Antibody mutations against a RelE family toxin

The surface this antibody covers is a patch of strands and loops, rich in arginine, with leucines and aromatic rings among the charges. It belongs to a type II toxin-antitoxin system RelE family toxin from Methanocalculus, and the sequence may represent just one domain.

Target: MDLYEIHIRKSVEKDIANVPREHVSRILNAVEDLMQNPVPHSARKLSGSVSIYRIRVGEYRILYEVCHEKKQITVVFVRHRRTAYRGF

Starting Fv: VH: QVQLVESGAEVKKPGSSVKVSCKASGGIDEDFALSWVRQAPGQGPEWMGGILLEYGITKYAPKFQGRVTITADDFAGTVYMELSSLRSEDTAMYYCAKILNPWIDMAMDVWGKGTTVTVSS VL: QSVLTQPPSVSAAPGQKVTISCSGSSSNTGIGGVSWYQQLPGTAPKLLIYDSSKRPSGIPDRFSGSKSGTSATLGITGLQTGDEADYYCGTLDGSLGDSYVFGGGTKLTVL

Modelled complex:
Amino acid sequence: MDLYEIHIRKSVEKDIANVPREHVSRILNAVEDLMQNPVPHSARKLSGSVSIYRIRVGEYRILYEVCHEKKQITVVFVRHRRTAYRGF
Amino acid sequence: QVQLVESGAEVKKPGSSVKVSCKASGGIDEDFALSWVRQAPGQGPEWMGGILLEYGITKYAPKFQGRVTITADDFAGTVYMELSSLRSEDTAMYYCAKILNPWIDMAMDVWGKGTTVTVSS
Amino acid sequence: QSVLTQPPSVSAAPGQKVTISCSGSSSNTGIGGVSWYQQLPGTAPKLLIYDSSKRPSGIPDRFSGSKSGTSATLGITGLQTGDEADYYCGTLDGSLGDSYVFGGGTKLTVL
Repeated sequence: MDLYEIHIRKSVEKDIANVPREHVSRILNAVEDLMQNPVPHSARKLSGSVSIYRIRVGEYRILYEVCHEKKQITVVFVRHRRTAYRGF
Repeated sequence: QVQLVESGAEVKKPGSSVKVSCKASGGIDEDFALSWVRQAPGQGPEWMGGILLEYGITKYAPKFQGRVTITADDFAGTVYMELSSLRSEDTAMYYCAKILNPWIDMAMDVWGKGTTVTVSS
Repeated sequence: QSVLTQPPSVSAAPGQKVTISCSGSSSNTGIGGVSWYQQLPGTAPKLLIYDSSKRPSGIPDRFSGSKSGTSATLGITGLQTGDEADYYCGTLDGSLGDSYVFGGGTKLTVL
């Protein structure tokens, strides 16, 4: 089985640093699981996109982009649900 | 496909309030968000505020803060905008509009036909 | 004075290309995605471009968007008489608490 390669934007390093330590491991495990299954049943494709998805981990939302041709996943952000939405 | 229908046109006196409804149908989910936008005759559109429906989170433009209230009937998919202390310059077309993807920005892809509010003595 | 500055009007002949600019600041167009709307007479605005360069489903590729620095541009090729409308840019403005703002609008005339 070919695994997807995980790439993280530099801004996501800052997002994760803002996550309380007790939640970080669950978020990282959920991201790691995408290597085997980039579009799990719980993932939701974002409206208006071709390849951008989000998953939920407790109160956090993980937005990522999938490139099947390159077997790559790029994590776009990790944010608390109250701050994940632009303008709200 | 999401469809948005605003309530009917209103004629109001200065100093009163108006409450406009917007019924959404066809695709309401966790990310569903609506804006209220008005447009006075001969003017460009003006964003008034919005609501992220599932969470009841609202945001108002500073110009309207204190005069506008946006609420929702969670189970019916109806959103309300109430504008108080009406003045003649509040005469405009009022639109509700669905935010395409509130994760990214507040671009509005589905618009109602609009409803007219006229403020006159 | 609009937060987002657009030329008040542009014109071109059918089949030609036009561009419409939207100039903002570091608190809005400099950091956020820009949307573009077409408003035909007597109708609600219609989204043409979101996130500076993406087209929603149903918008033909003769409409394009781009951004450089704090300036965004809508491009329209193969102009048709039906493209005659008002065009507005829009974005979030961080100096206004992440409120949404529209540009002042550009009237496109197709001669």

Binder residues are marked HC (heavy chain) or LC (light chain), unmarked residues are the target's, and numbering runs sequentially along each chain. All structures and binding changes here come from computation, with no measurement to confirm them. Each candidate is compared with the incumbent, the best design so far.

The first candidate, HC p.Asp31Leu/p.Ile57Leu, is predicted to bind more loosely than the starting design. HC Asp31 in CDR-H1 forms a salt bridge with Arg54 and a hydrogen bond to Tyr85, while HC Ile57 in CDR-H2 rests against Phe88. Leucine cannot supply those polar bonds, a plausible cost, but the variant has no reliable pose to check. The starting design stays.

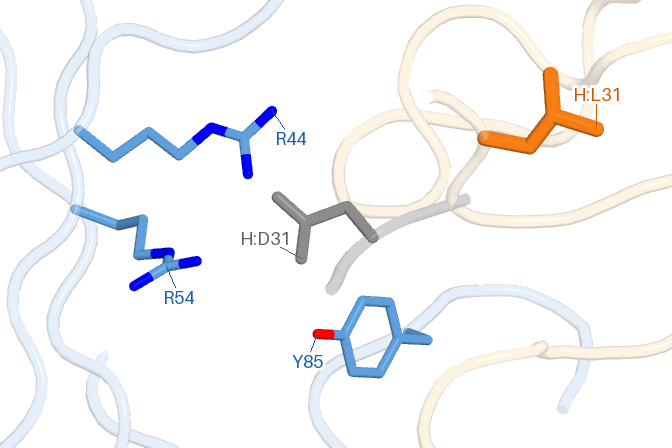
HC p.Asp31Leu overlaid on the earlier pose, with the old side chain gray, the new one orange, and target Arg44, Arg54 and Tyr85 blue. The close-ups each come from a single predicted structure, whose polar contacts are dashed; the discussion ignores those that don't recur across predictions.

Following HC p.Tyr55Glu/p.Trp103Tyr, the antibody is predicted to bind more strongly. In CDR-H2, HC Tyr55 hydrogen-bonds to Arg61, whereas glutamate forms salt bridges with Arg61 and Arg81 and hydrogen-bonds to Tyr85. In CDR-H3, HC Tyr103 keeps tryptophan's place among Leu46, Arg54, Arg61, Phe77, Ala84 and Tyr85, adding contact with Leu63 and hydrogen bonds to Arg54 and Tyr85. Either mutation could account for the gain, and both carry forward.

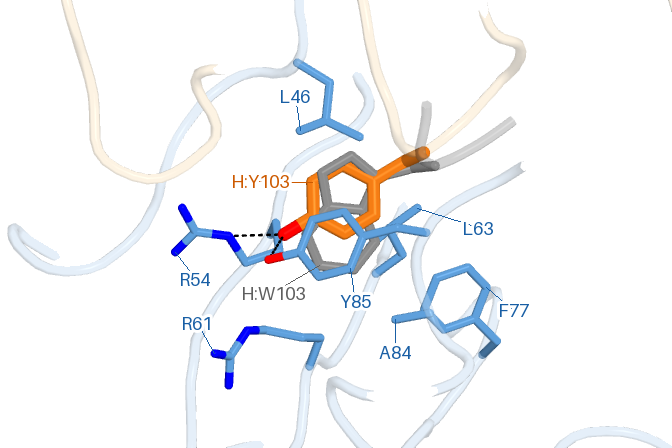
HC p.Trp103Tyr among target Leu46, Arg54, Arg61, Leu63, Phe77 and Tyr85.

The HC p.Lys59Tyr/p.Ile104Asp variant's affinity is estimated to be far below the incumbent's. HC Lys59 lies against Phe88, and HC Ile104 only grazes Arg86. No dependable pose emerges for the variant, so the cause stays open, and both mutations are dropped.

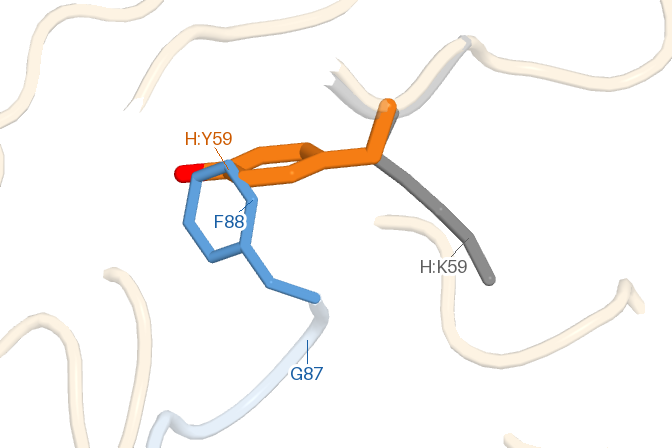
HC p.Lys59Tyr overlaid on the earlier pose, beside target Gly87 and Phe88.

Given HC p.Leu52Ile, binding is expected to improve. Both isomers at this CDR-H2 position touch Tyr85 and Phe88. Branching nearer the backbone may seat the loop better, since HC Ile57 now also reaches Tyr85, although other contacts come and go. This becomes the incumbent.

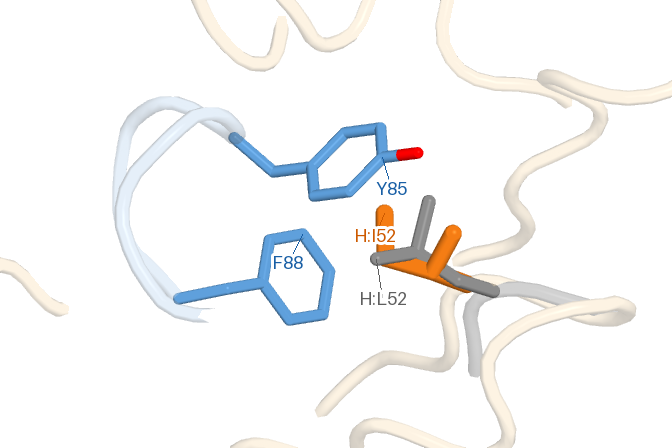
HC p.Leu52Ile beside target Tyr85 and Phe88.

HC p.Ile52Val/p.Tyr103Ile comes out looser than the incumbent in the prediction. Valine still meets Tyr85 and Phe88, but HC Ile103 gives up Arg54, Arg61 and Ala84. The smaller side chains probably fill the site less well, and neither is kept.

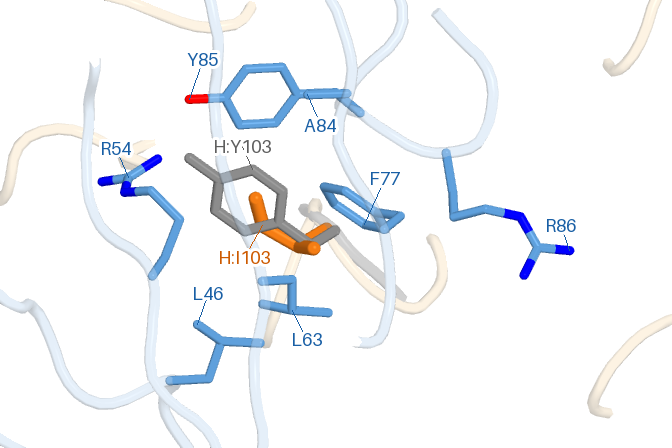
HC p.Tyr103Ile with target Leu46, Arg54, Leu63, Phe77 and Tyr85.

After LC p.Gly32Gln, modelled binding is about as strong as before. Glycine at this CDR-L1 position has no lasting contact, while glutamine hydrogen-bonds to Arg86. That bond may barely repay the loss of bonds to water, and the incumbent stands.

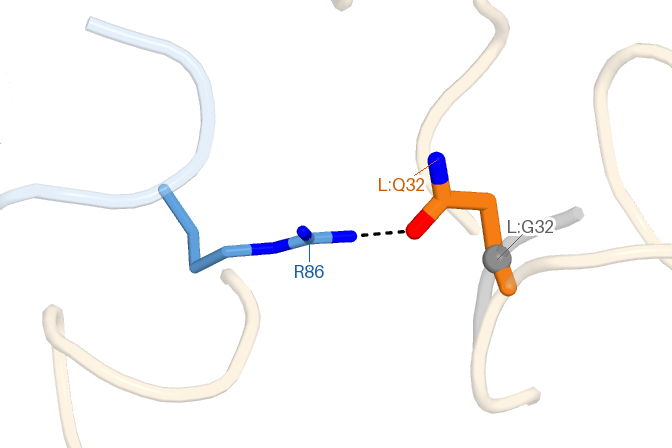
LC p.Gly32Gln beside target Arg86.

For HC p.Leu100Pro/LC p.Ser99Ala, estimated affinity is close to the incumbent's. Proline in CDR-H3 touches Ser47 as leucine does, and LC position 99 makes no persistent contact either way. HC Glu30 trades its salt bridges with Arg54 and Arg56 for a hydrogen bond to Ser47, with no evident net cost. Neither mutation is retained.

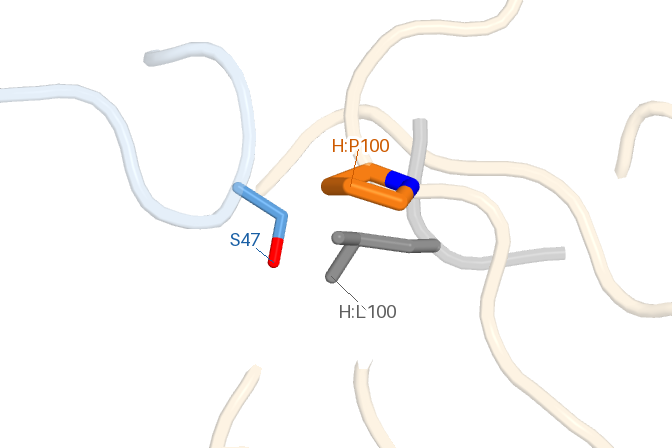
HC p.Leu100Pro beside target Ser47.

With HC p.Met106Phe/LC p.Gly32Leu, binding is expected to be essentially unaltered. HC Met106 in CDR-H3 contacts Phe88, and phenylalanine extends that to Arg86 and Gly87, while LC Leu32 merely brushes Arg86. Losses elsewhere, including the bridge from HC Glu30 to Arg56, may offset the extra packing. The incumbent remains.

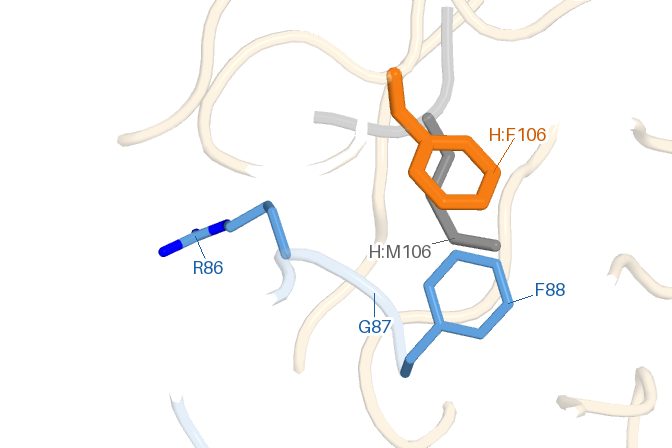
HC p.Met106Phe with target Arg86, Gly87 and Phe88.

HC p.Glu30Gln is predicted to be indistinguishable from the incumbent. This CDR-H1 glutamate pairs with Arg44, Arg54 and Arg56, whereas glutamine hydrogen-bonds to Arg54 and leans on Arg56. The charge here thus seems worth less than its salt bridges suggest, though glutamate stays.

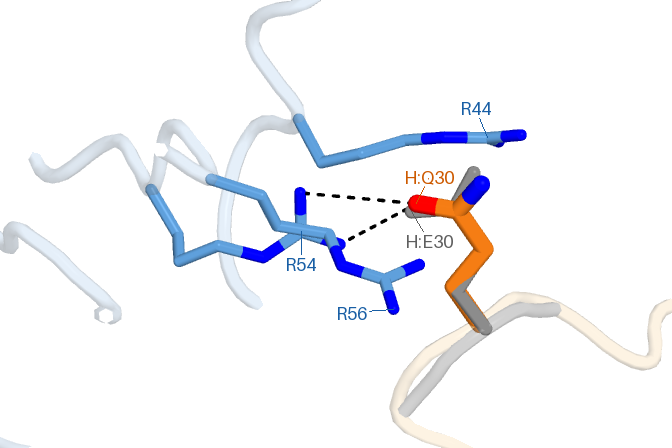
HC p.Glu30Gln with target Arg44, Arg54 and Arg56.

Following HC p.Tyr103Ile alone, computed binding is much weaker. Isoleucine keeps Leu46, Leu63, Phe77 and Tyr85 but loses Arg61, Ala84 and the hydrogen bond to Arg54. The pocket appears to need more than hydrophobicity, probably the reach of a ring with a polar tip. The contacts do not explain why the earlier pairing with HC Val52 suffers less. Tyrosine stays.

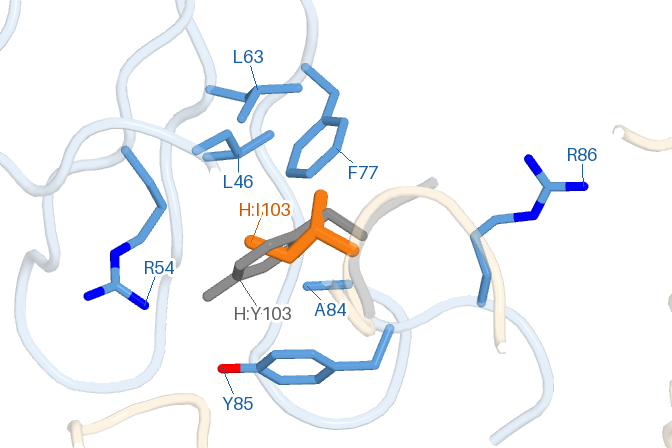
HC p.Tyr103Ile among target Leu46, Arg54, Phe77, Ala84 and Tyr85.

The HC p.Ile51Phe variant's affinity is estimated to be lower than the incumbent's. Either side chain at this CDR-H2 position hardly reaches Phe88, so the effect is probably indirect. The bulkier ring may shift the loops, as HC Ile57 loses Arg82 and HC Glu30 loses its backbone hydrogen bond to Arg56. It is set aside.

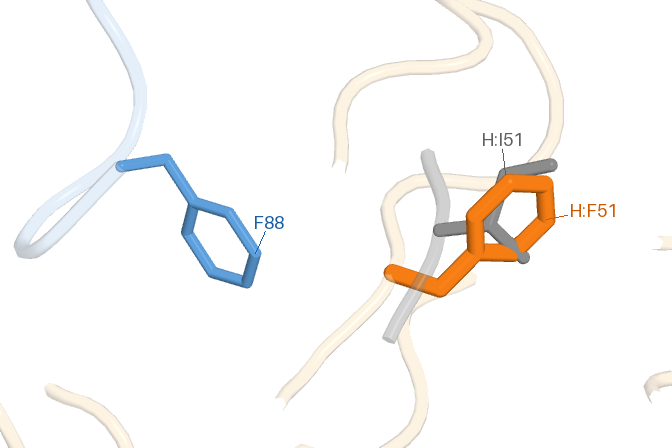
HC p.Ile51Phe near target Phe88.

Given HC p.Ile52Asn/p.Tyr103Val, binding is expected to be greatly diminished. The variant cannot be placed with confidence, but asparagine presumably suits the rings of Tyr85 and Phe88 poorly, and valine is probably too short for the pocket. The incumbent holds.

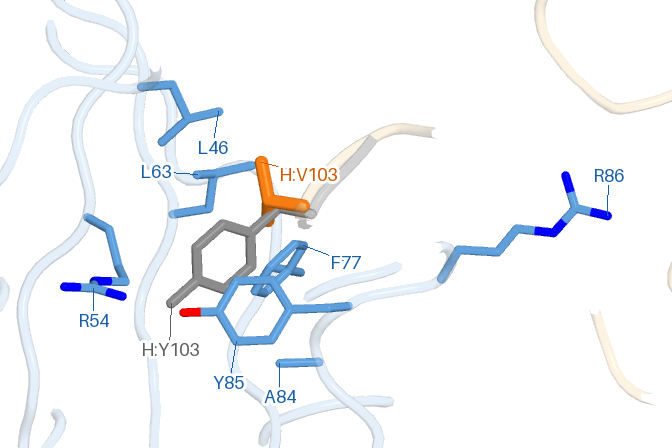
HC p.Tyr103Val with target Leu46, Arg54, Leu63, Phe77 and Tyr85.

HC p.Met106Ser/LC p.Gly32Asp is predicted to bind more tightly than the incumbent. Serine gives up methionine's contact with Phe88 and only skims Arg86, while LC Asp32 forms a salt bridge with Arg86. HC Leu100 also gains Gly48, and HC Ile104 gains Leu46. Since the candidates with glutamine or leucine at LC position 32 bring no gain, charge is an attractive explanation, but serine's share cannot be separated. Both carry forward.

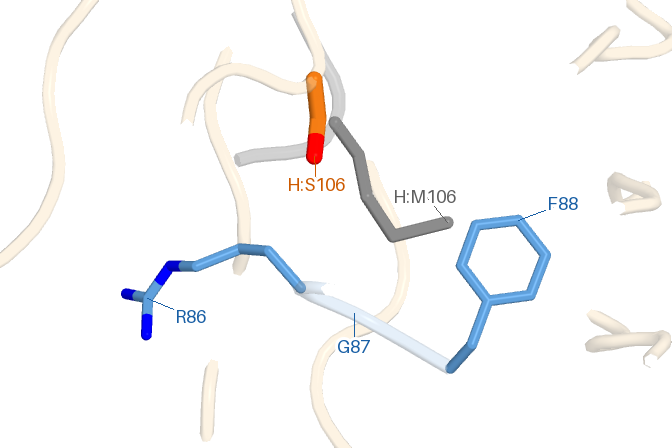
HC p.Met106Ser with target Arg86, Gly87 and Phe88.

After HC p.Ile52Tyr/LC p.Asp32Asn, modelled binding is far weaker. Tyrosine still meets Tyr85 and Phe88 and adds a hydrogen bond to Tyr85, while asparagine reduces the Arg86 salt bridge to a hydrogen bond. Crowding, lost charge or both may be responsible, and the pair is discarded.

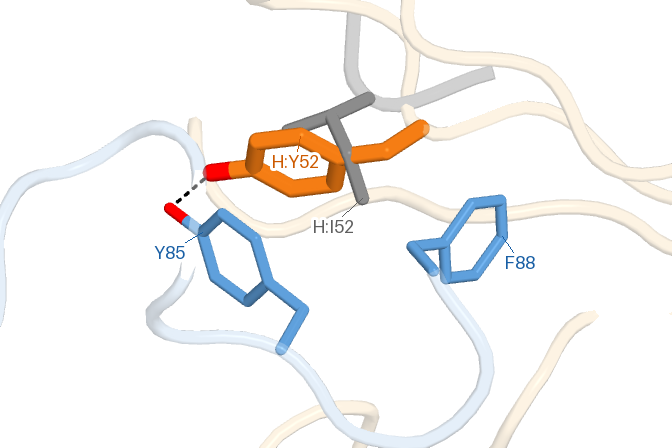
HC p.Ile52Tyr beside target Tyr85 and Phe88.

For HC p.Pro102Leu, estimated affinity falls far below the incumbent's. Leucine preserves this CDR-H3 residue's contact with Tyr85 and its main-chain hydrogen bond with Arg86, and even adds Phe88. The contacts do not explain the drop; perhaps proline's rigidity holds the loop ready to present HC Tyr103. Proline stays.

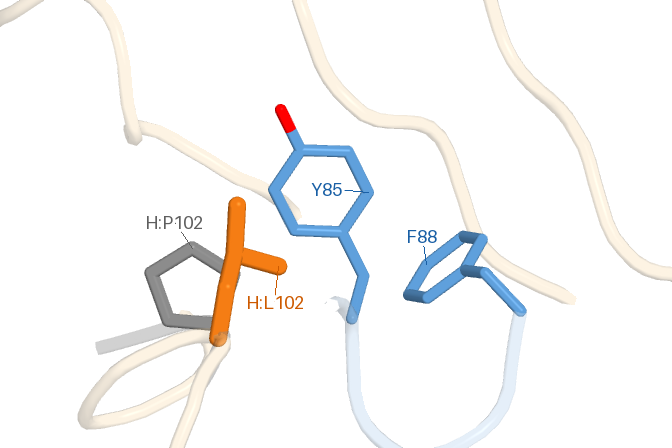
HC p.Pro102Leu beside target Tyr85 and Phe88.

With HC p.Glu30Leu/LC p.Tyr50Leu, binding is expected to diminish. Neither leucine keeps a stable contact, so the glutamate's bridges to Arg44 and Arg54 disappear, as do the framework tyrosine's packing against Gly48 and its hydrogen bond to that backbone. HC Asp31 also loses its salt bridges. Given that glutamine is tolerated at HC position 30, its charge alone is an unlikely cause. The incumbent is kept.

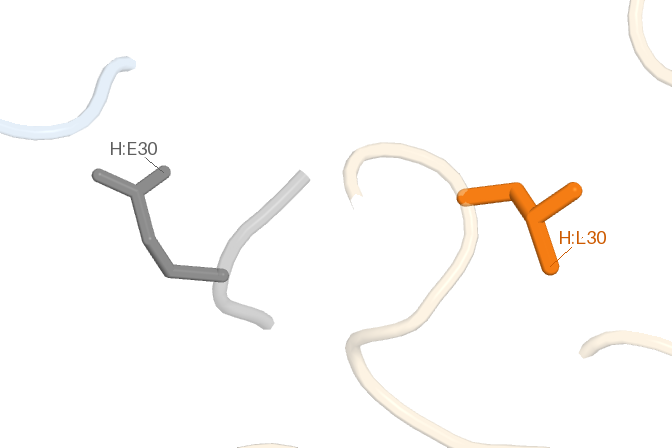
HC p.Glu30Leu, with the old binder overlaid on the new pose and no target residue near enough to draw.

HC p.Tyr103Trp/LC p.Leu92Arg is predicted to be much looser than the incumbent. Tryptophan has the same neighbors but lacks the hydrogen bond to Arg54. In CDR-L3, arginine replaces leucine's packing against Arg86 with a hydrogen bond to its backbone and contact with Gly87, bringing positive charge to an already basic surface. Either could hurt, and neither is adopted.

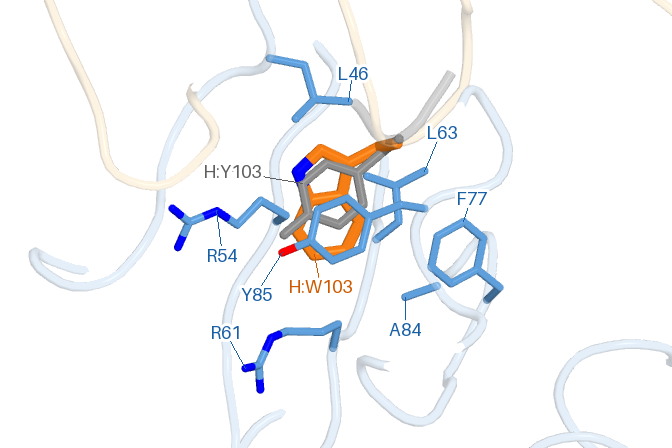
HC p.Tyr103Trp among target Leu46, Arg54, Arg61, Leu63, Phe77 and Tyr85.

The best design overall carries HC p.Leu52Ile/p.Tyr55Glu/p.Trp103Tyr/p.Met106Ser and LC p.Gly32Asp, and is predicted to bind far better than the starting antibody.

Final Fv: VH: QVQLVESGAEVKKPGSSVKVSCKASGGIDEDFALSWVRQAPGQGPEWMGGIILEEGITKYAPKFQGRVTITADDFAGTVYMELSSLRSEDTAMYYCAKILNPYIDSAMDVWGKGTTVTVSS VL: QSVLTQPPSVSAAPGQKVTISCSGSSSNTGIDGVSWYQQLPGTAPKLLIYDSSKRPSGIPDRFSGSKSGTSATLGITGLQTGDEADYYCGTLDGSLGDSYVFGGGTKLTVL

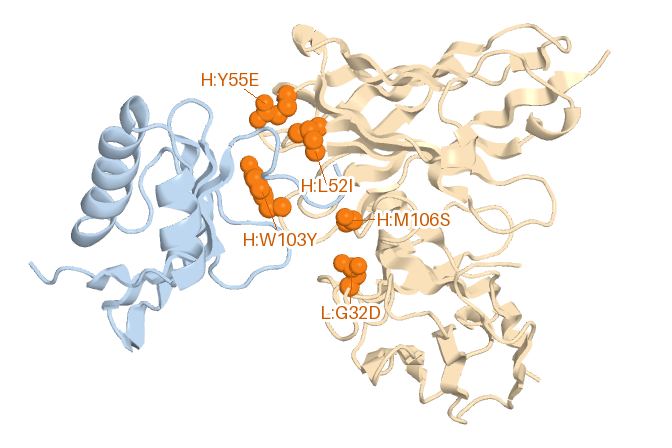
The final complex, with the target pale blue, the binder pale orange and side chains that differ from the start as orange spheres.

The predictions favor a snug center bordered by acids. At the center they want tyrosine at HC 103, reaching both the hydrophobic residues and Arg54, proline at HC 102, and isoleucine at HC 52 against Tyr85 and Phe88. Single mutations support each of these. Around them, they favor glutamate at HC 55 facing Arg61 and Arg81 and aspartate at LC 32 facing Arg86, though each arrives with a partner mutation. HC 30 can be acidic or simply polar.

They disfavor a small aliphatic residue at HC 103, leucine at HC 102 and phenylalanine at HC 51. Less certainly, because the evidence comes from pairs, they argue for keeping HC Asp31 and LC Tyr50 and against adding positive charge near Arg86. Extra contacts alone do not reliably improve predicted binding.